Q: The target is a predicted PIN-domain nucleic acid-binding protein from Dyadobacter: MTLTNAFLDSNIIIYLVDTHCEKSEIAGRLVGYGYRINAQVLVEIGNVCKKKLKWSKLEIWELWYQLMTDCVVTDITETTIADAIYLTEKYDFQLFDAIIVSGALEAGCSVLYSEDMHHQLVVEEQLTIINPFLTC

The starting binder is a nanobody: QVQLVESGGGLVQAGGSLRLSCAASGSISNASAMGWYRQAPGKQRELVAAIYDPGVLNYADSVKGRFTISRDNAKNTVYLQMNSLKPGDTAVYYCNLERKEGKEFVDYWGQGTQVTVSS

Folding the sequences together gives this model.
Amino acid sequence: MTLTNAFLDSNIIIYLVDTHCEKSEIAGRLVGYGYRINAQVLVEIGNVCKKKLKWSKLEIWELWYQLMTDCVVTDITETTIADAIYLTEKYDFQLFDAIIVSGALEAGCSVLYSEDMHHQLVVEEQLTIINPFLTC
Amino acid sequence: QVQLVESGGGLVQAGGSLRLSCAASGSISNASAMGWYRQAPGKQRELVAAIYDPGVLNYADSVKGRFTISRDNAKNTVYLQMNSLKPGDTAVYYCNLERKEGKEFVDYWGQGTQVTVSS
Repeated sequence: MTLTNAFLDSNIIIYLVDTHCEKSEIAGRLVGYGYRINAQVLVEIGNVCKKKLKWSKLEIWELWYQLMTDCVVTDITETTIADAIYLTEKYDFQLFDAIIVSGALEAGCSVLYSEDMHHQLVVEEQLTIINPFLTC
Repeated sequence: QVQLVESGGGLVQAGGSLRLSCAASGSISNASAMGWYRQAPGKQRELVAAIYDPGVLNYADSVKGRFTISRDNAKNTVYLQMNSLKPGDTAVYYCNLERKEGKEFVDYWGQGTQVTVSS
């Protein structure tokens, strides 16, 4: 089986900038595998770094550059948003979570790594949501 | 360089069980993926079961519910428990380990172990 078709949520990646811990090691490996993200993920990470960590624009840009180099960045389109609305109704996702799930489905992913969604939920018979920190 | 050695294959009657083992010559804790493939005569090699780092399991539809993949990092060993075996499970089973080495993903393969399921 190829190590392909996984998507990373922002709440996994944020551990790259946290103190050294088991979660930061797992996040580092997952980012290093070259999985998929989208612009929503980048914006959410940038916002956390700015608001909570008080990072400069340069520090945020350097992190964004690293992520765009290490991951495959996928698009958000009108279709992505329309499908997200359907997912909120069917699965009771929060709006921004539904955009991430919609993006992962559109990218053909079989796994979405996220800490804040229902662990092991299978979406549309395609995508399994996994909290990577519970599989340790 | 990692060497993989499979064991546990053999002849079994339909409905029976076998447990395959794959011993690695080095640590498996940082493998990006580990798994079992099989190849029946005249067919393409197909994935049976895989563990993706940090522990996500994947099974072929034909074996889901009957086979269980697991690992023991302390023993550097990957297992395949095969229950409710069918004649269609007859194949050579290969252990695979994938690891990121620098910028490249590198695959390591075992030599294979024969599983034969008689009706």

How does it sit on the target?

A: Mostly through CDR2. With residues numbered sequentially along each chain, binder D53 forms a salt bridge with target R29 and a hydrogen bond with target Y33. Binder Y52, P54 and V56 cover a largely hydrophobic surface made of target L3, I26, Y113, I130 and P132. From the other loops, S32 and F105 rest against target Y33, and K100 hydrogen-bonds to the backbone of target G32. All structures and outcomes here come from computation, not measurement.

Q: Each mutant is built on the best design so far, the template. What does D107Q do?

A: It is predicted to strengthen binding and joins the template. In CDR3, D107 has no steady target contact, whereas glutamine just grazes target M1. A longer, neutral side chain may suit the target's N-terminus better.

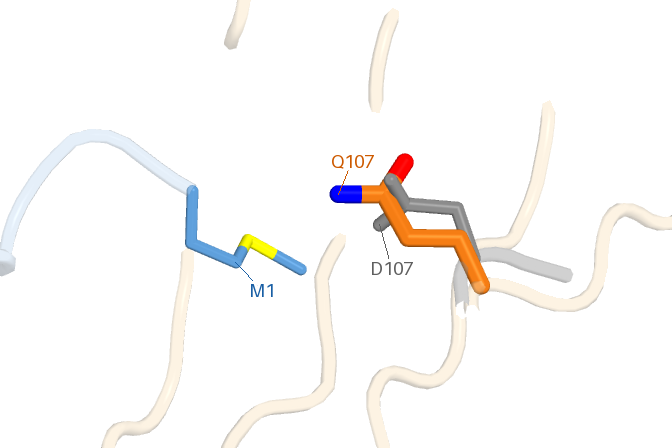
D107Q near target M1, with the old side chain gray, the new one orange and target residues blue. Throughout, dashed lines are the polar contacts of just the one model drawn; the description keeps to bonds found in a majority of the models.

Q: What about N58S in CDR2?

A: The calculation disfavors it, so N58 stays. Serine meets target Q120, where asparagine has no steady partner, but the pose shifts. Binder Y52 and V56 gain hydrophobic contacts, while P54 and V56 leave target Y113 and binder K100 loses its packing against target G32. Those losses may outweigh the gains.

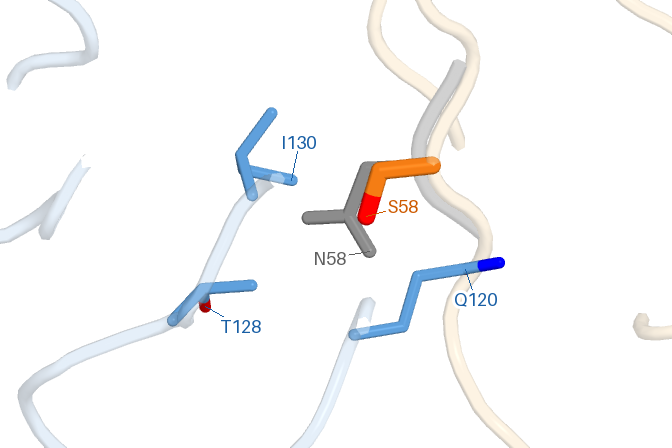
N58S with target Q120, T128 and I130, the old binder laid onto the new pose.

Q: And Y59D, next door?

A: It is a large predicted loss. Binder Y59 makes no steady target contact, yet the mutant cannot be placed reliably on the target. The contacts do not explain this.

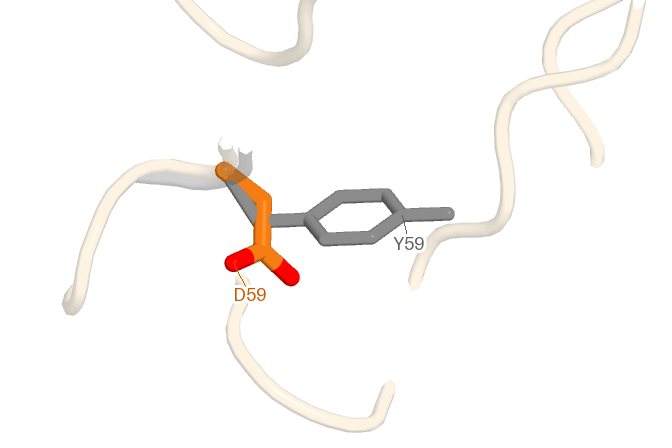
Y59D laid onto the template's pose, with no target residue close enough to draw.

Q: How does E98D in CDR3 fare?

A: It is expected to reduce affinity sharply. Binder E98 lies against target M1, and with aspartate the binding mode becomes uncertain. Since the charge is unchanged, the shorter reach is a likely cause.

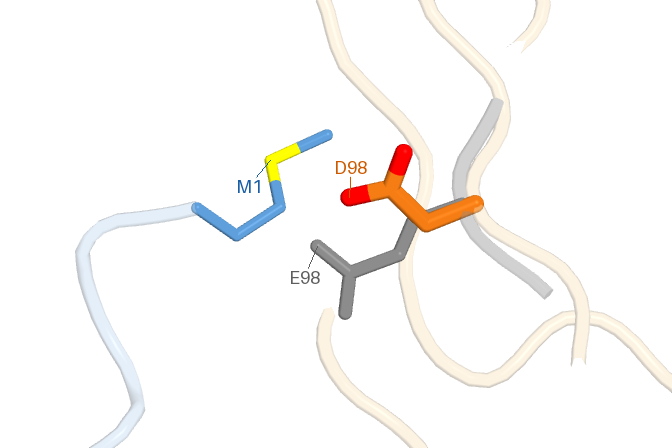
E98D laid onto the template's pose, beside target M1.

Q: What happens with A31S+S32L+K100V?

A: Predicted binding is much weaker. In the template, CDR1 residues A31 and S32 touch target Y33, the former only lightly, and binder K100 hydrogen-bonds to the backbone of target G32. The mutant has no dependable pose. Valine lacks lysine's hydrogen-bonding amine, which may matter, but no mutation is isolated.

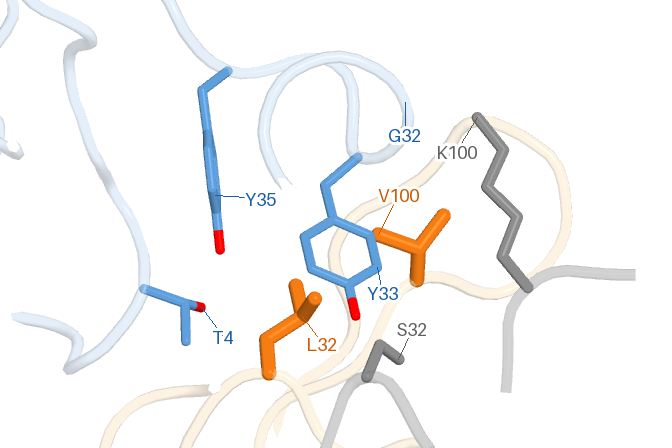
S32L and K100V with target T4, G32, Y33 and Y35.

Q: And S29D+A31S+M34V, all in CDR1?

A: The set is strongly disfavored by the calculation, which finds no convincing placement. Of the original residues, only A31 brushes the target, at Y33, so the contacts explain little. A change in the loop's shape is possible.

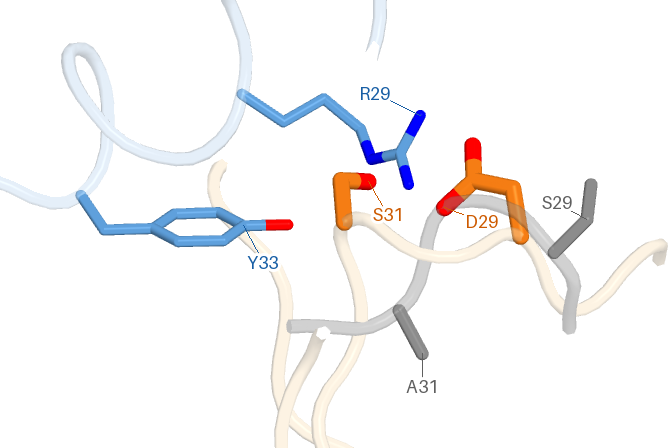
A31S and S29D laid onto the template's pose, with target R29 and Y33.

Q: What does A50E+G55E+V56F do to CDR2?

A: It is predicted to weaken binding. Binder F56 keeps target I130 but trades L3 and Y113 for S110, V111 and T128. Binder E50 only skims target L3 and S110, and E55 loses glycine's faint contact with target T135. The shifted pose adds contacts, including some with target Y35, but separates binder Y52 from target L3 and binder P54 from target I26, and breaks the hydrogen bond from binder K100. The bulkier loop may fit less well overall.

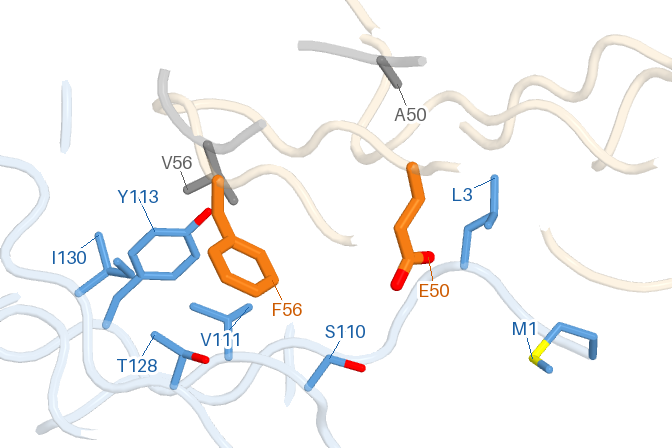
V56F and A50E with target residues including L3, S110, V111, Y113, T128 and I130.

Q: What about G35I in CDR1?

A: It is predicted to be strongly deleterious, leaving no reliable pose. Binder G35 has no steady target contact, so the effect may be indirect, with isoleucine crowding the nanobody's own structure.

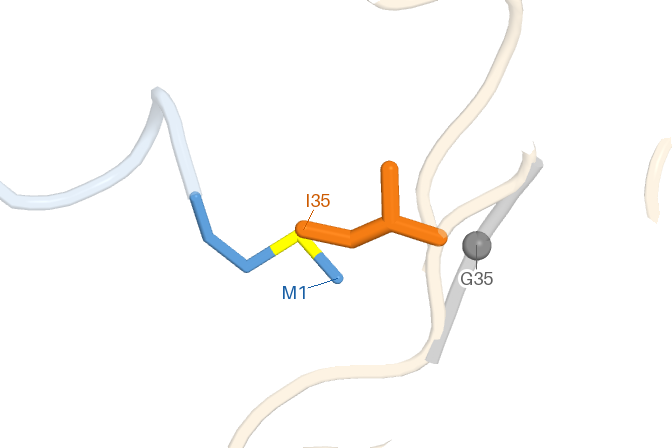
G35I laid onto the template's pose, near target M1.

Q: And S32N+Y52Q+K100L?

A: Expected affinity falls steeply, and the complex becomes uncertain. All three original residues engage the target: S32 at Y33, Y52 through packing and a hydrogen bond to the L3 backbone, and K100 at G32. Their separate effects cannot be distinguished.

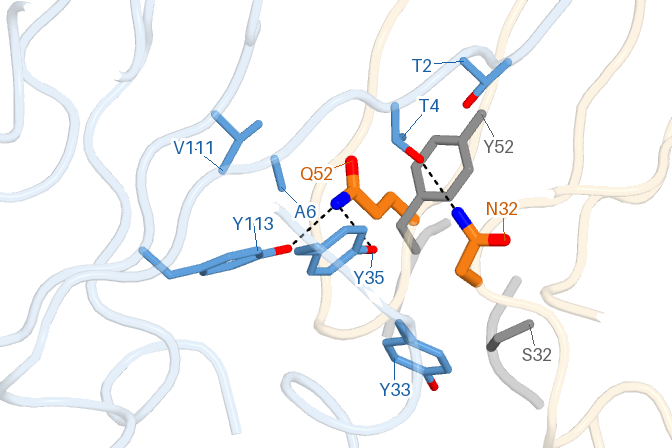
Y52Q and S32N with target residues including T4, Y33, Y35, V111 and Y113.

Q: How does P54I+N58Q+Y59D compare?

A: It is a large predicted gain, and all three mutations join D107Q in the template. Binder I54 keeps target I26 and P132 and adds L30, giving up Y113 and a backbone hydrogen bond to T135. Binder Q58 hydrogen-bonds to target T128 and lies against I130, while binder D59 bonds to target Q120 through both backbone and side chain. As the pose shifts, binder S32 gains a hydrogen bond to target Y33 and binder E98 to the target L3 backbone, though binder V56 and K100 lose some packing.

No single mutation can take the credit. Y59D alone is strongly disfavored, so its fit here probably depends on its neighbors and the new pose.

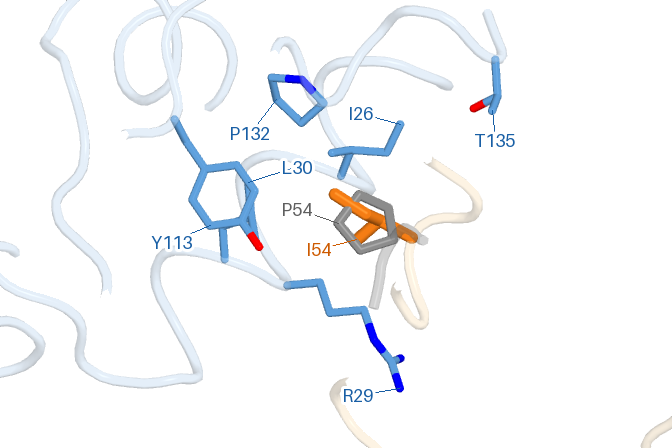
P54I with target I26, R29, L30, Y113, P132 and T135.

Q: What does D53N do on this template?

A: It is predicted to weaken binding greatly. Binder D53 pairs with target R29 and hydrogen-bonds to Y33, whereas asparagine yields no trustworthy pose. The two side chains are nearly the same size, which points to the negative charge as the important feature.

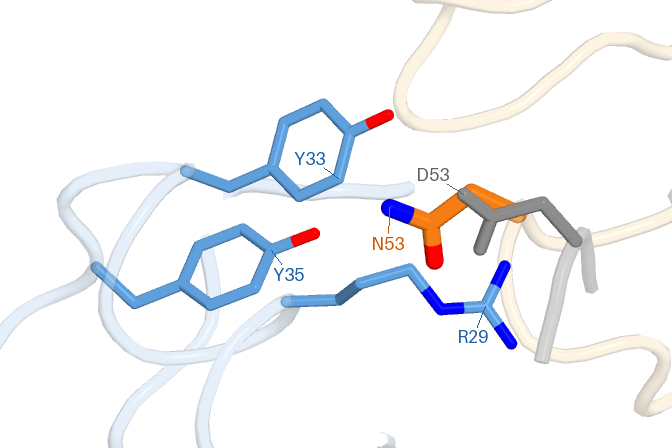
D53N with target R29, Y33 and Y35.

Q: And E98D in this new setting?

A: Again the predicted loss is large. Binder E98 now runs along target T2, L3 and T4, hydrogen-bonding to the L3 and T4 backbone and the T4 side chain. Aspartate retains only T4, apparently too short to bond to the backbone. Elsewhere, binder S32 loses its hydrogen bond to target Y33, and binder Y37 and Q107 lose contacts with target M1.

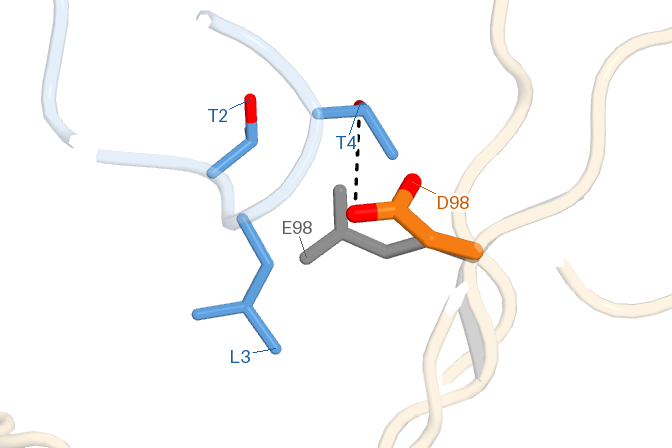
E98D with target T2, L3 and T4.

Q: What about Q58Y?

A: The calculation heavily disfavors it. Glutamine fits against target T128 and I130 and hydrogen-bonds to the former, while tyrosine leaves the placement unresolved. A rigid ring probably cannot reproduce the flexible amide's geometry.

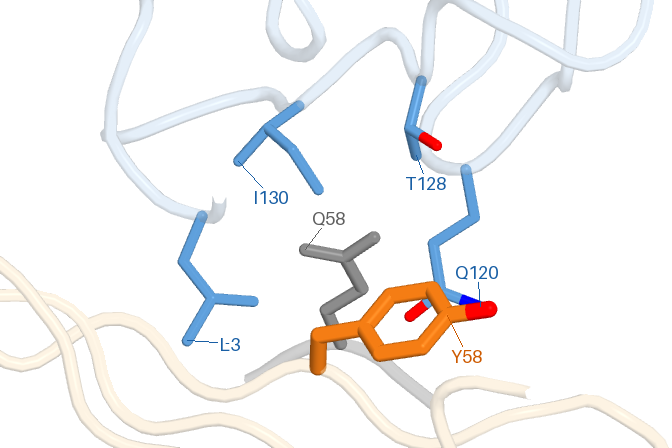
Q58Y with target L3, Q120, T128 and I130.

Q: And E98T?

A: It is expected to reduce affinity greatly, with no credible pose. Threonine lacks glutamate's charge and its reach toward the target L3 and T4 backbone. Taken with E98D, this suggests that length matters here.

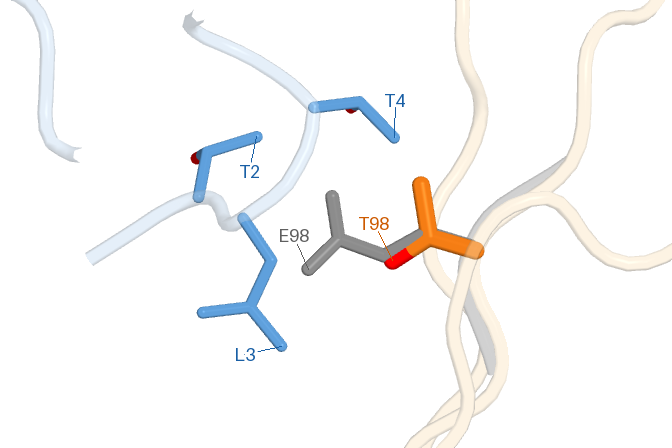
E98T laid onto the template's pose, with target T2, L3 and T4.

Q: What comes of S32Y+A50V+D53L?

A: A severe predicted loss, with no settled binding mode. Binder S32 hydrogen-bonds to target Y33, and binder A50 grazes target L3. Leucine cannot keep D53's salt bridge to target R29, a plausible cause given D53N, though the other mutations may contribute.

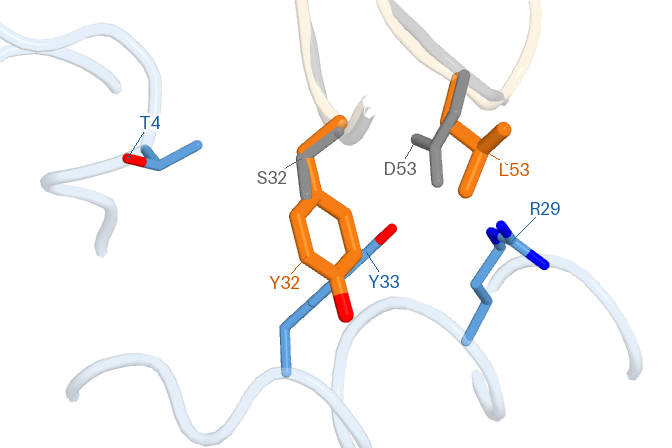
S32Y and D53L laid onto the template's pose, with target T4, R29 and Y33.

Q: What about S32I alone?

A: It is expected to enhance affinity and enters the template. Isoleucine gives up serine's hydrogen bond to target Y33 but stays against the ring and also reaches target T4. That added packing seems to outweigh both the lost bond and binder I54's separation from target L30. Leucine, asparagine and tyrosine appear here only alongside other mutations, so they cannot be judged individually.

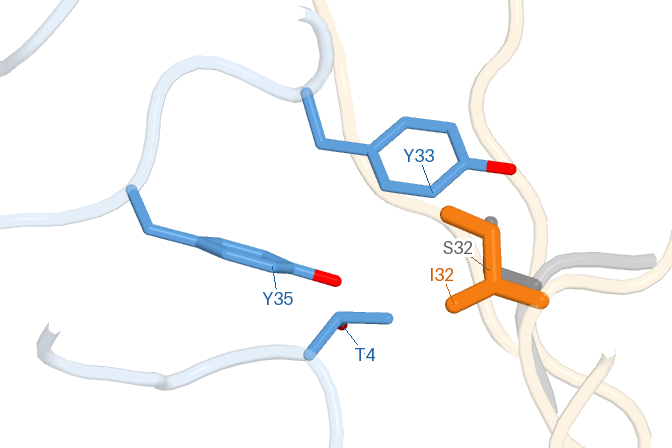
S32I with target T4, Y33 and Y35.

Q: And D53P?

A: It is predicted to be highly deleterious, and no reliable complex emerges. Proline can make neither the salt bridge to target R29 nor aspartate's hydrogen bond to target Y33, and it may also distort CDR2.

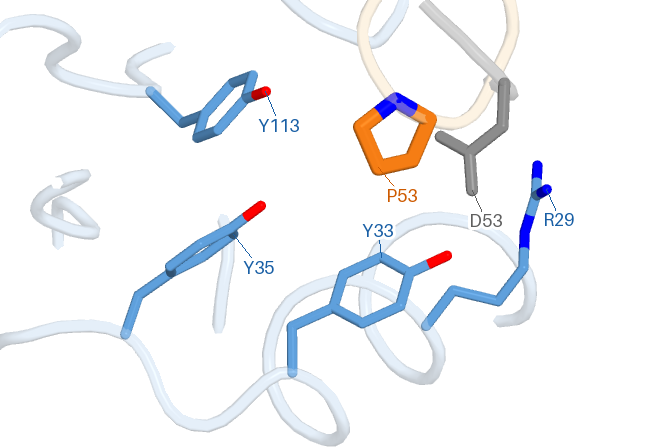
D53P with target R29, Y33, Y35 and Y113.

Q: Which design is best overall?

A: The one carrying S32I+P54I+N58Q+Y59D+D107Q. It has a confidently modelled interface and is predicted to bind far better than the start: QVQLVESGGGLVQAGGSLRLSCAASGSISNAIAMGWYRQAPGKQRELVAAIYDIGVLQDADSVKGRFTISRDNAKNTVYLQMNSLKPGDTAVYYCNLERKEGKEFVQYWGQGTQVTVSS

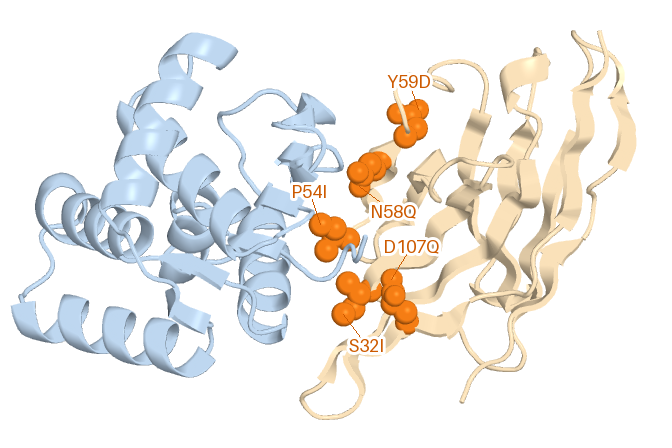
The whole final complex, with the target pale blue, the binder pale orange and side chains that differ from the start as orange spheres.

Q: What does this target want from a binder?

A: The predictions favor acidic anchors on the binder: aspartate at 53 for target R29 and Y33, and glutamate at 98, long enough to reach the target L3 and T4 backbone. Around them they favor nonpolar packing, with binder I32 and F105 against target T4 and Y33, binder Y52 against target L3, and binder I54 and V56 over target I26, P132 and I130.

Hydrogen-bonding side chains complete the modelled interface: binder Q58 and D59, favored together with I54, meet target T128 and Q120, while binder K100 and Q107 meet the target backbone at Y33 and M1. The predictions argue against removing the charge at binder position 53, shortening 98, placing tyrosine at 58 or isoleucine at 35, and introducing D59 on its own.